Scientist: The target is an iron chaperone from Rhodobacterales: MSPKPTDIDSYIAAAPAHMRGALSDLRAALHADLAARGVAVDEVISYAMPGLRLPGRGPVVAGFAAWVRHCSFYPHSGGVIPLFADRIGARGHTKSALHFTPEDPIPSDLLHDMLTARLAEAGAI

The starting nanobody, numbered sequentially along its chain, is: QVKLEESGGGLVQAGGSLRLSCAASGSIDSITIVGWFRQAPGKEREFVADINLNLGITYYADSVKGRFTIYRDNYKNTVYLQMNSLKPEDTAVYYCNAKDYIDESDYWGQGTQVTVSS

Predicted structure:
Amino acid sequence: MSPKPTDIDSYIAAAPAHMRGALSDLRAALHADLAARGVAVDEVISYAMPGLRLPGRGPVVAGFAAWVRHCSFYPHSGGVIPLFADRIGARGHTKSALHFTPEDPIPSDLLHDMLTARLAEAGAI
Amino acid sequence: QVKLEESGGGLVQAGGSLRLSCAASGSIDSITIVGWFRQAPGKEREFVADINLNLGITYYADSVKGRFTIYRDNYKNTVYLQMNSLKPEDTAVYYCNAKDYIDESDYWGQGTQVTVSS
């Protein structure tokens, strides 16, 4: 039996093989975007899912997971994804999760704008 | 918010089987882990099994491995605990637990009694 993932590397290794690239790409895109803004984050496993947490016991501001038929991006807020309904297209979503796949990744400009909304909500910008 | 209702408990002879159900309702979009804990009289509540809903990965306490199986039915928003080869030591109140990553909160059901007679 595999142990429960304790870090993002082990989470991705436990994900379905065909989803691993999409998860790694999103992880890298999130770090690149945050670094370009000068926003520091810590990688965590929070409630069994990868997350990026603001330092100093701050909130999680971005997360992601693999599911059977898709991956999800989580801005960790029910107020972010609804702001972008006109740009999500046919992608599956809830108020707190935006679905993506290896064939249909989240565009970098949409990801950037969703992060902007979440960071503003969290007081980091 | 999230409401959990357990069912399926009862009295069973040693060696028998029961299936517990945990039905979730309310704002369940952000539930990532559902599991079972149990508490026998005079004992602390202990972990039994859980399932990670996004990866489908299951974990079991050593005392139940090979006898209990946790699984979900996404059609009914329900998680089941199949308990086989029951022993008197399995007698306890069984509680469903759900973890919500948005609220950063644990939710608990009211419990269902399982009694295994020898």

Colleague: Every structure and binding outcome here is computed rather than measured.

Scientist: Does Asp29Gly, in the binder's CDR1, hurt or help predicted binding?

Colleague: Neither. Asp29 rests against the target's Thr94, while glycine keeps no lasting contact. Elsewhere, the binder's Tyr101 gains a backbone hydrogen bond to the target's His76, which binder Glu104 now also touches. Either the Thr94 contact matters little or these gains offset it. The starting design remains the baseline.

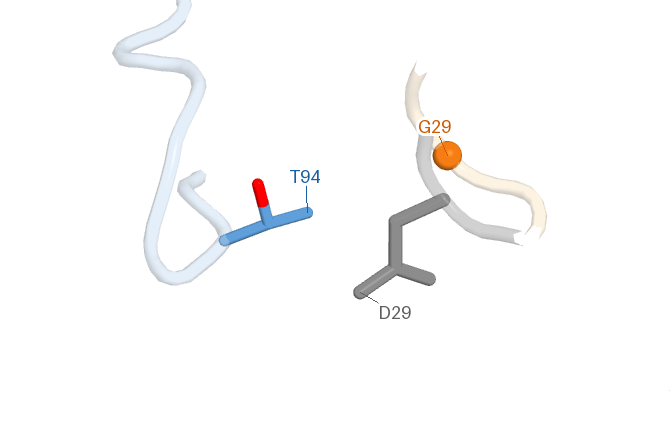
Asp29Gly is shown beside target Thr94, with the old side chain gray, the new one orange and target residues blue. Throughout, dashed lines are the polar contacts of just the one model drawn; the discussion ignores those that don't recur across predictions.

Scientist: Is predicted binding diminished in the Tyr101Arg candidate, in CDR3?

Colleague: Yes, diminished. Tyr101 lies against the target's Tyr47, Met49, Tyr74 and His76 and hydrogen bonds to the backbone of its Ser96. The arginine candidate cannot be placed reliably, so its contacts are unknown. A flexible, charged side chain is probably a poor substitute for a ring among these largely aromatic neighbours.

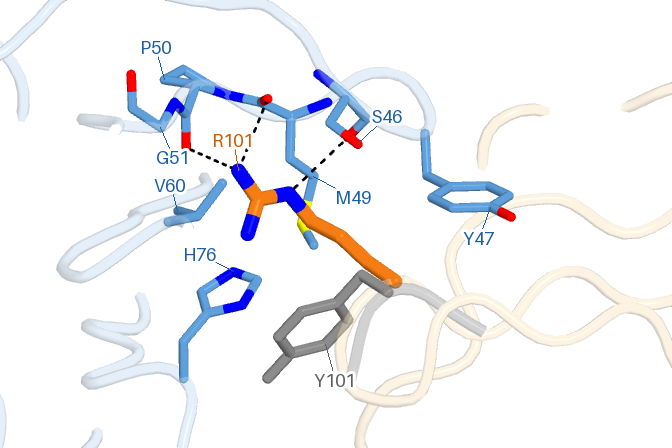
Tyr101Arg is shown with target residues including Tyr47, Met49 and His76.

Scientist: Briefly: Tyr59Phe, in CDR2, and binding?

Colleague: No predicted effect. Phenylalanine leans on the target's Lys4 just as tyrosine does, suggesting that the hydroxyl is dispensable. The binder's Asn52 gains a hydrogen bond to the backbone of target Ala48, without evident benefit. The baseline stays.

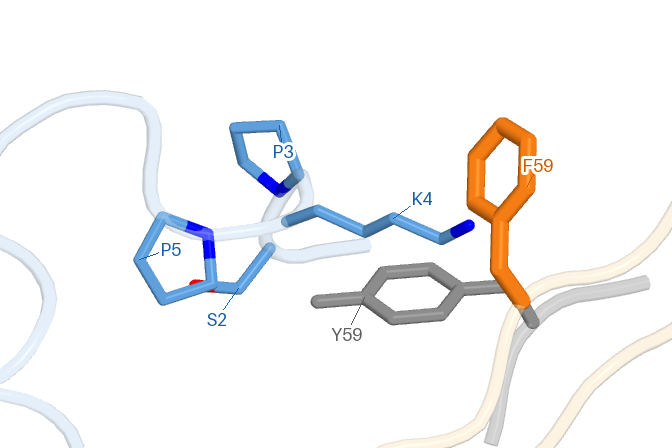
Tyr59Phe is shown beside target Ser2, Pro3, Lys4 and Pro5.

Scientist: Is binding better after Asp106Tyr, in CDR3, or not?

Colleague: Not better; it is predicted to be worse. Asp106 only grazes the target's Tyr47, and the tyrosine candidate has no dependable placement on the target. The contacts therefore don't explain the loss, and aspartate stays.

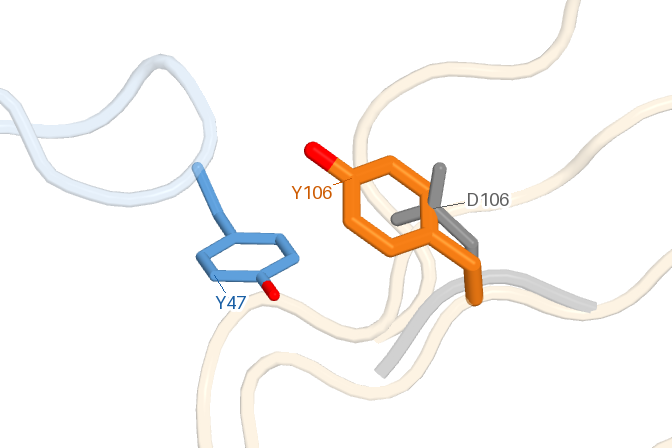
Asp106Tyr is shown near target Tyr47, with the candidate laid onto the earlier design's pose.

Scientist: Does Ser105Ala, next door, hurt or help?

Colleague: Neither, by the prediction. Both residues hydrogen bond to the target's Tyr47 through their own backbone. That bond needs no side-chain hydroxyl, which probably explains why alanine serves equally well. The mutation is not carried forward.

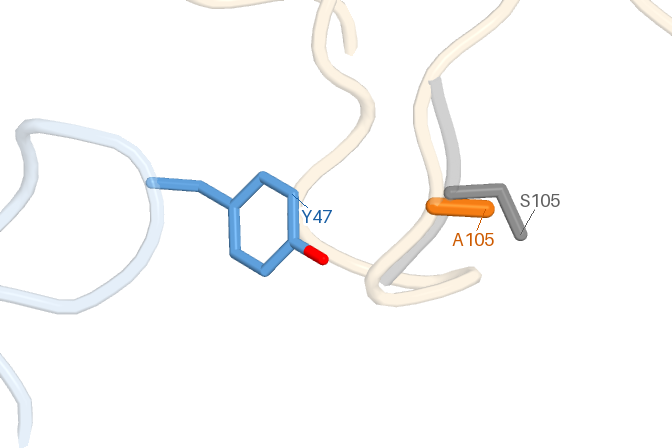
Ser105Ala is shown with target Tyr47.

Scientist: Is binding diminished with Tyr59Ile?

Colleague: No, it is predicted to be about the same. Isoleucine only brushes the target's Lys4, where the ring rests against it, and the salt bridge from binder Asp50 to that lysine disappears. Meanwhile, binder Ile57 picks up target Pro5. A ring at position 59 seems unnecessary, but the baseline is unchanged.

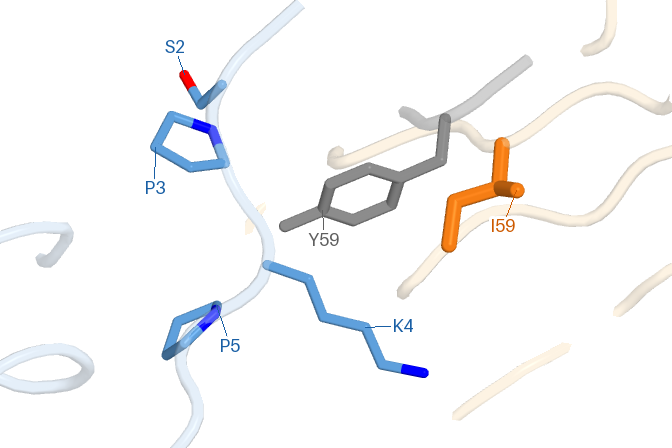
Tyr59Ile is shown beside the target stretch from Ser2 to Pro5.

Scientist: In short, what does Ile57Gly, in CDR2, do to binding?

Colleague: It improves predicted binding and becomes the baseline. Ile57 scarcely reaches the target's Ala14, and glycine has no persistent contact. Binder Tyr59 loses target Lys4, while in CDR3, Glu104 and Asp106 gain hydrogen bonds to the target's Ser46 and Tyr47, respectively. The benefit looks indirect: in this setting, glycine may let the binder settle differently.

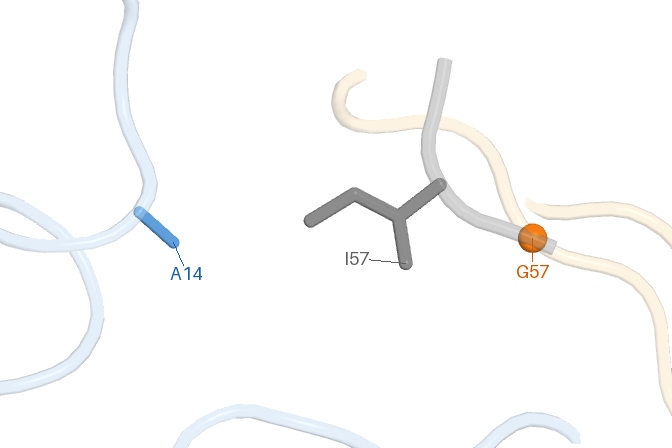
Ile57Gly is shown near target Ala14.

Scientist: Is binding better after adding Asn52Ala, also in CDR2?

Colleague: Better, yes, as modelled. Asn52 makes marginal contact with the target's Ala48, whereas alanine sits against target Lys4, and the pose shifts. Binder Ile33 gains contact with target Tyr47, and binder Leu53 with target Trp67. The binder's Asn54 moves its hydrogen bond from the backbone of target Ala66 to that of Ala48, while binder Tyr101 gives up contacts with target Ser46 and Pro50. The smaller side chain may allow CDR2 a better fit. The baseline is now Ile57Gly + Asn52Ala.

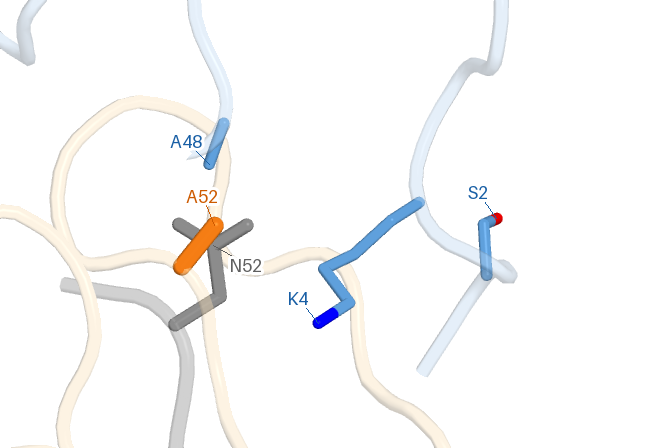
Asn52Ala is shown with target Ser2, Lys4 and Ala48.

Scientist: On this baseline, does Tyr101Arg hurt or help?

Colleague: It hurts predicted binding badly. Arginine still reaches the target's Tyr47, Tyr74 and His76, but loses tyrosine's contact with Met49 and its hydrogen bond to the Ser96 backbone. Binder Asn54 also loses its bond to target Ala48. Reaching this site is apparently not enough without tyrosine's shape and hydrogen bonding.

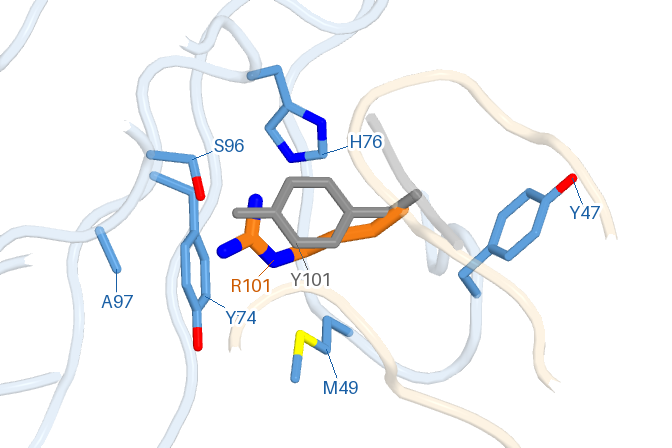
Tyr101Arg is shown among target Tyr47, Met49, Tyr74, His76 and Ser96.

Scientist: Is binding diminished in the Ile102Leu candidate, in CDR3?

Colleague: No; it is predicted to be greatly enhanced. Both isomers touch the target's His76, Ser77 and Ser96. However, neighbouring binder Tyr101 gains a further hydrogen bond to Ser96, while binder Asp29 loses one to target Thr94. Moving the side chain's branch away from the backbone may help the loop seat Tyr101, though the contacts hardly account for so large a gain. Leu102 joins the baseline.

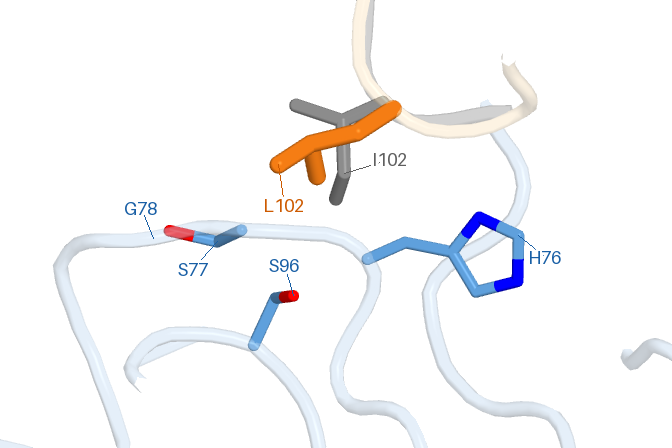
Ile102Leu is shown with target His76, Ser77, Gly78 and Ser96.

Scientist: Briefly: Gly57Arg and binding?

Colleague: It severely impairs computed binding. Gly57 now skims the target's Ser2, Pro3 and Lys4. Arginine instead lies against target Ala14 and hydrogen bonds to its backbone. CDR2 forms other new contacts, but the binder's Ala52, Leu53 and Asn54 lose their packing against the target's Lys4, Trp67 and Tyr11, respectively. The rearrangement seems to cost more than the new bonds return.

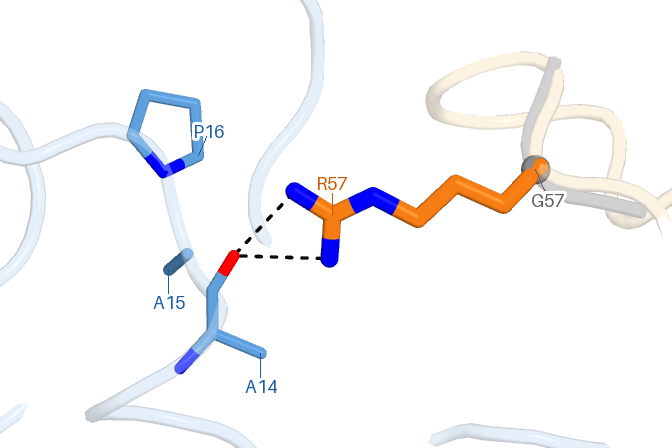
Gly57Arg is shown with target Ala14, Ala15 and Pro16, the old binder laid onto the new pose.

Scientist: Is binding better after Tyr101Thr, or not?

Colleague: No, it is predicted to be far worse. Threonine keeps only the target's His76, losing Tyr47, Met49, Tyr74 and the hydrogen bonds to Ser96. Binder Lys99 also comes away from target Tyr47, and binder Leu102 from His76. Threonine has a hydroxyl but is presumably too short to span the site. With arginine also faring poorly, this points to a need for the ring.

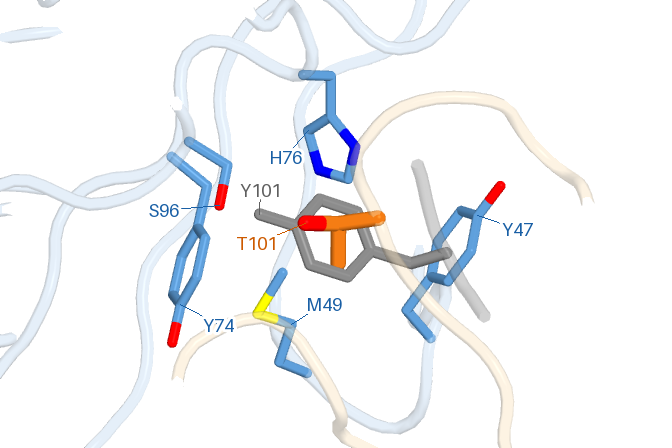
Tyr101Thr is shown among target Tyr47, Met49, Tyr74, His76 and Ser96.

Scientist: Does Ser30Pro, in CDR1, hurt or help?

Colleague: Neither, in the predictions. Ser30 has only a glancing contact with the target's Ser96, and proline has none that persists. Binder Asp29 gains hydrogen bonds to target Thr94 and Ser96, with no net advantage. This edge of the interface seems to tolerate a stiffer backbone. The baseline keeps serine.

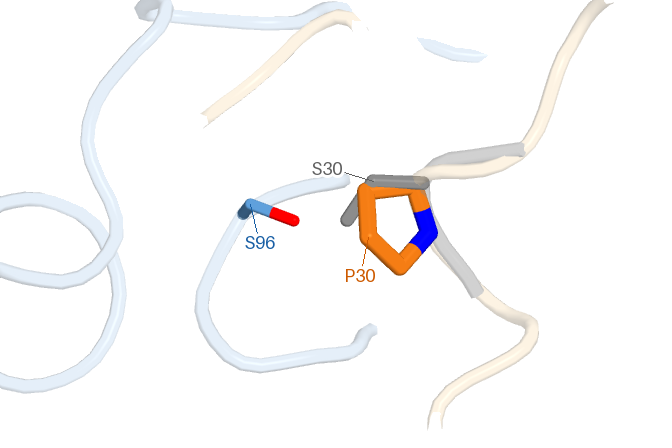
Ser30Pro is shown near target Ser96.

Scientist: Is binding diminished with Asn54Ile, in CDR2?

Colleague: Yes, predicted binding is sharply diminished. Asn54 nestles against the target's Tyr11, Ala65 and Trp67 and hydrogen bonds to its Ala48 backbone. Isoleucine keeps Ala65 and Trp67 and trades Tyr11 for Met49, but its side chain cannot hydrogen bond. Binder Ala52, Leu53 and Leu55 lose contacts too. Despite its fairly hydrophobic surroundings, the amide probably helps hold the loop in place.

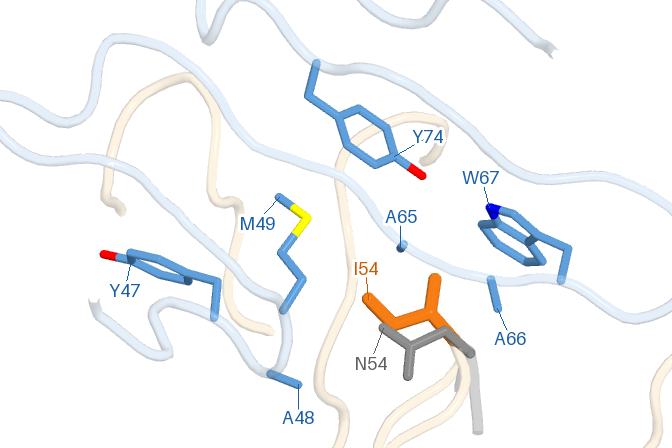
Asn54Ile is shown with target residues including Ala48, Met49, Ala65 and Trp67.

Scientist: Lys99Glu, in CDR3, and binding?

Colleague: It strongly impairs modelled binding. Both residues touch the target's Tyr47, so the local contact doesn't explain it. Farther off, CDR2 rearranges: binder Ala52 leaves target Lys4, and binder Asn54 and Leu55 lose their packing against target Tyr11, though other contacts form. Reversing the charge in an already acidic CDR3 might disturb how the binder sits.

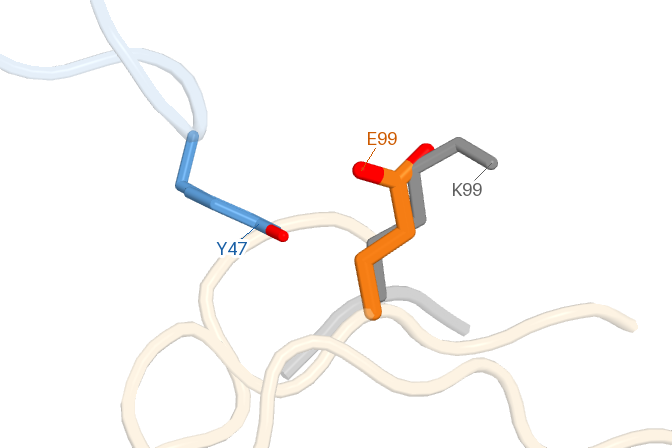
Lys99Glu is shown beside target Tyr47.

Scientist: Is binding better after Gly57Ile, which restores the starting residue?

Colleague: Not better; it is predicted to be about unchanged. Where glycine only skims the target's N-terminus, isoleucine presses against Ser2, Lys4 and Pro5. In exchange, binder Thr58 loses target Met1 and its backbone hydrogen bond with Ser2, and binder Ala52 loses Lys4. These changes may cancel out, and glycine's earlier advantage appears to depend on the surrounding sequence. The baseline keeps glycine.

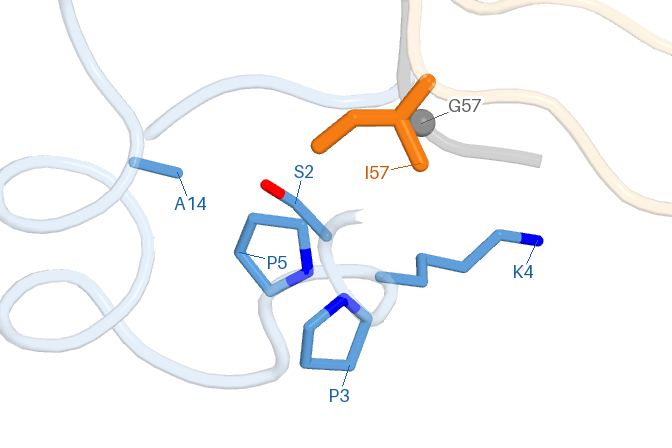
Gly57Ile is shown with target Ser2, Pro3, Lys4, Pro5 and Ala14.

Scientist: Does Glu104Pro, in CDR3, hurt or help?

Colleague: It hurts predicted binding a great deal. Glu104 rests on the target's Tyr47, while proline makes no stable contact. Proline also restricts the backbone and removes its amide hydrogen, so the cause could be lost packing, altered loop shape or both.

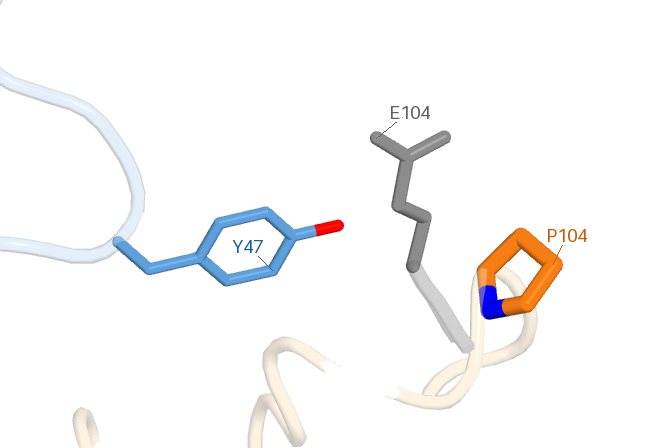
Glu104Pro is shown beside target Tyr47.

Scientist: Is binding diminished in the Gly57Glu candidate?

Colleague: Yes, heavily, according to the prediction. Glutamate loses glycine's light touch on the target's N-terminus and finds no steady partner. CDR2 rearranges as it does with arginine, giving up packing against target Lys4, Trp67 and Tyr11. Since isoleucine is tolerated, bulk alone is an unlikely cause. Long, charged side chains of either sign seem to be the trouble.

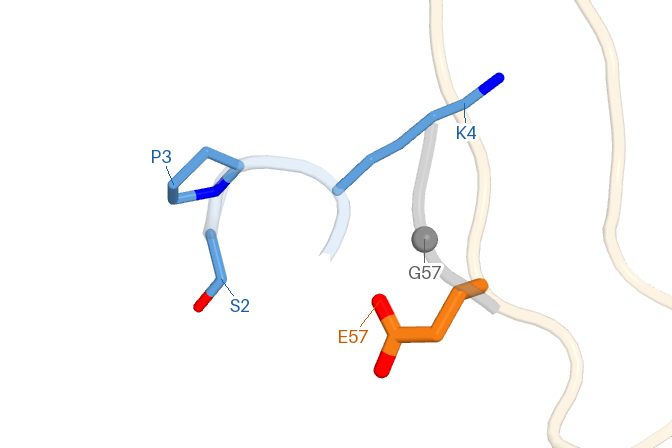
Gly57Glu is shown near target Ser2, Pro3 and Lys4.

Scientist: Which design comes out best overall?

Colleague: The one carrying Asn52Ala + Ile57Gly + Ile102Leu. It is predicted to bind far better than the start, and its interface is modelled with confidence.

Its sequence is: QVKLEESGGGLVQAGGSLRLSCAASGSIDSITIVGWFRQAPGKEREFVADIALNLGGTYYADSVKGRFTIYRDNYKNTVYLQMNSLKPEDTAVYYCNAKDYLDESDYWGQGTQVTVSS

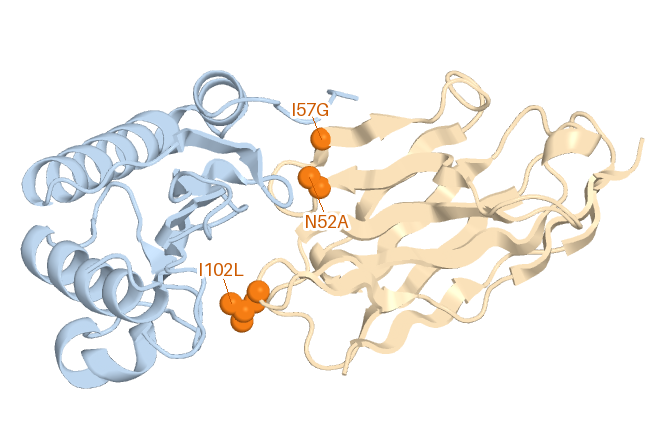
The whole final complex is shown with the target pale blue, the binder pale orange and the side chains that differ from the start as orange spheres.

Scientist: What does this target want from a binder?

Colleague: In CDR3, the predictions favor tyrosine at 101, spanning the target's Tyr47, Met49, Tyr74 and His76 and hydrogen bonding to Ser96. Beside it they prefer leucine to isoleucine at 102. Binder Lys99 and Glu104 are worth keeping against target Tyr47, which Thr32 and Ile33 of CDR1 also contact.

In CDR2, they favor a small alanine at 52 and a hydrogen-bonding asparagine at 54. Glycine suits 57, though isoleucine does about as well once the other mutations are present. Binder Leu53 covers target Trp67, and binder Leu55 covers the target helix around Tyr11. The binder's Asp50 forms a salt bridge with target Lys4, and its Thr58 pairs backbones with the target's N-terminus. No mutation tests those residues directly.

The predictions argue against arginine or threonine at binder position 101, arginine or glutamate at 57, isoleucine at 54, glutamate at 99, proline at 104 and tyrosine at 106. Positions 29, 30, 59 and 105 tolerate the mutations tried, without benefit. Overall, they favor changes that preserve the packing of both CDR2 and CDR3, since a new hydrogen bond alone is no assurance of better predicted binding.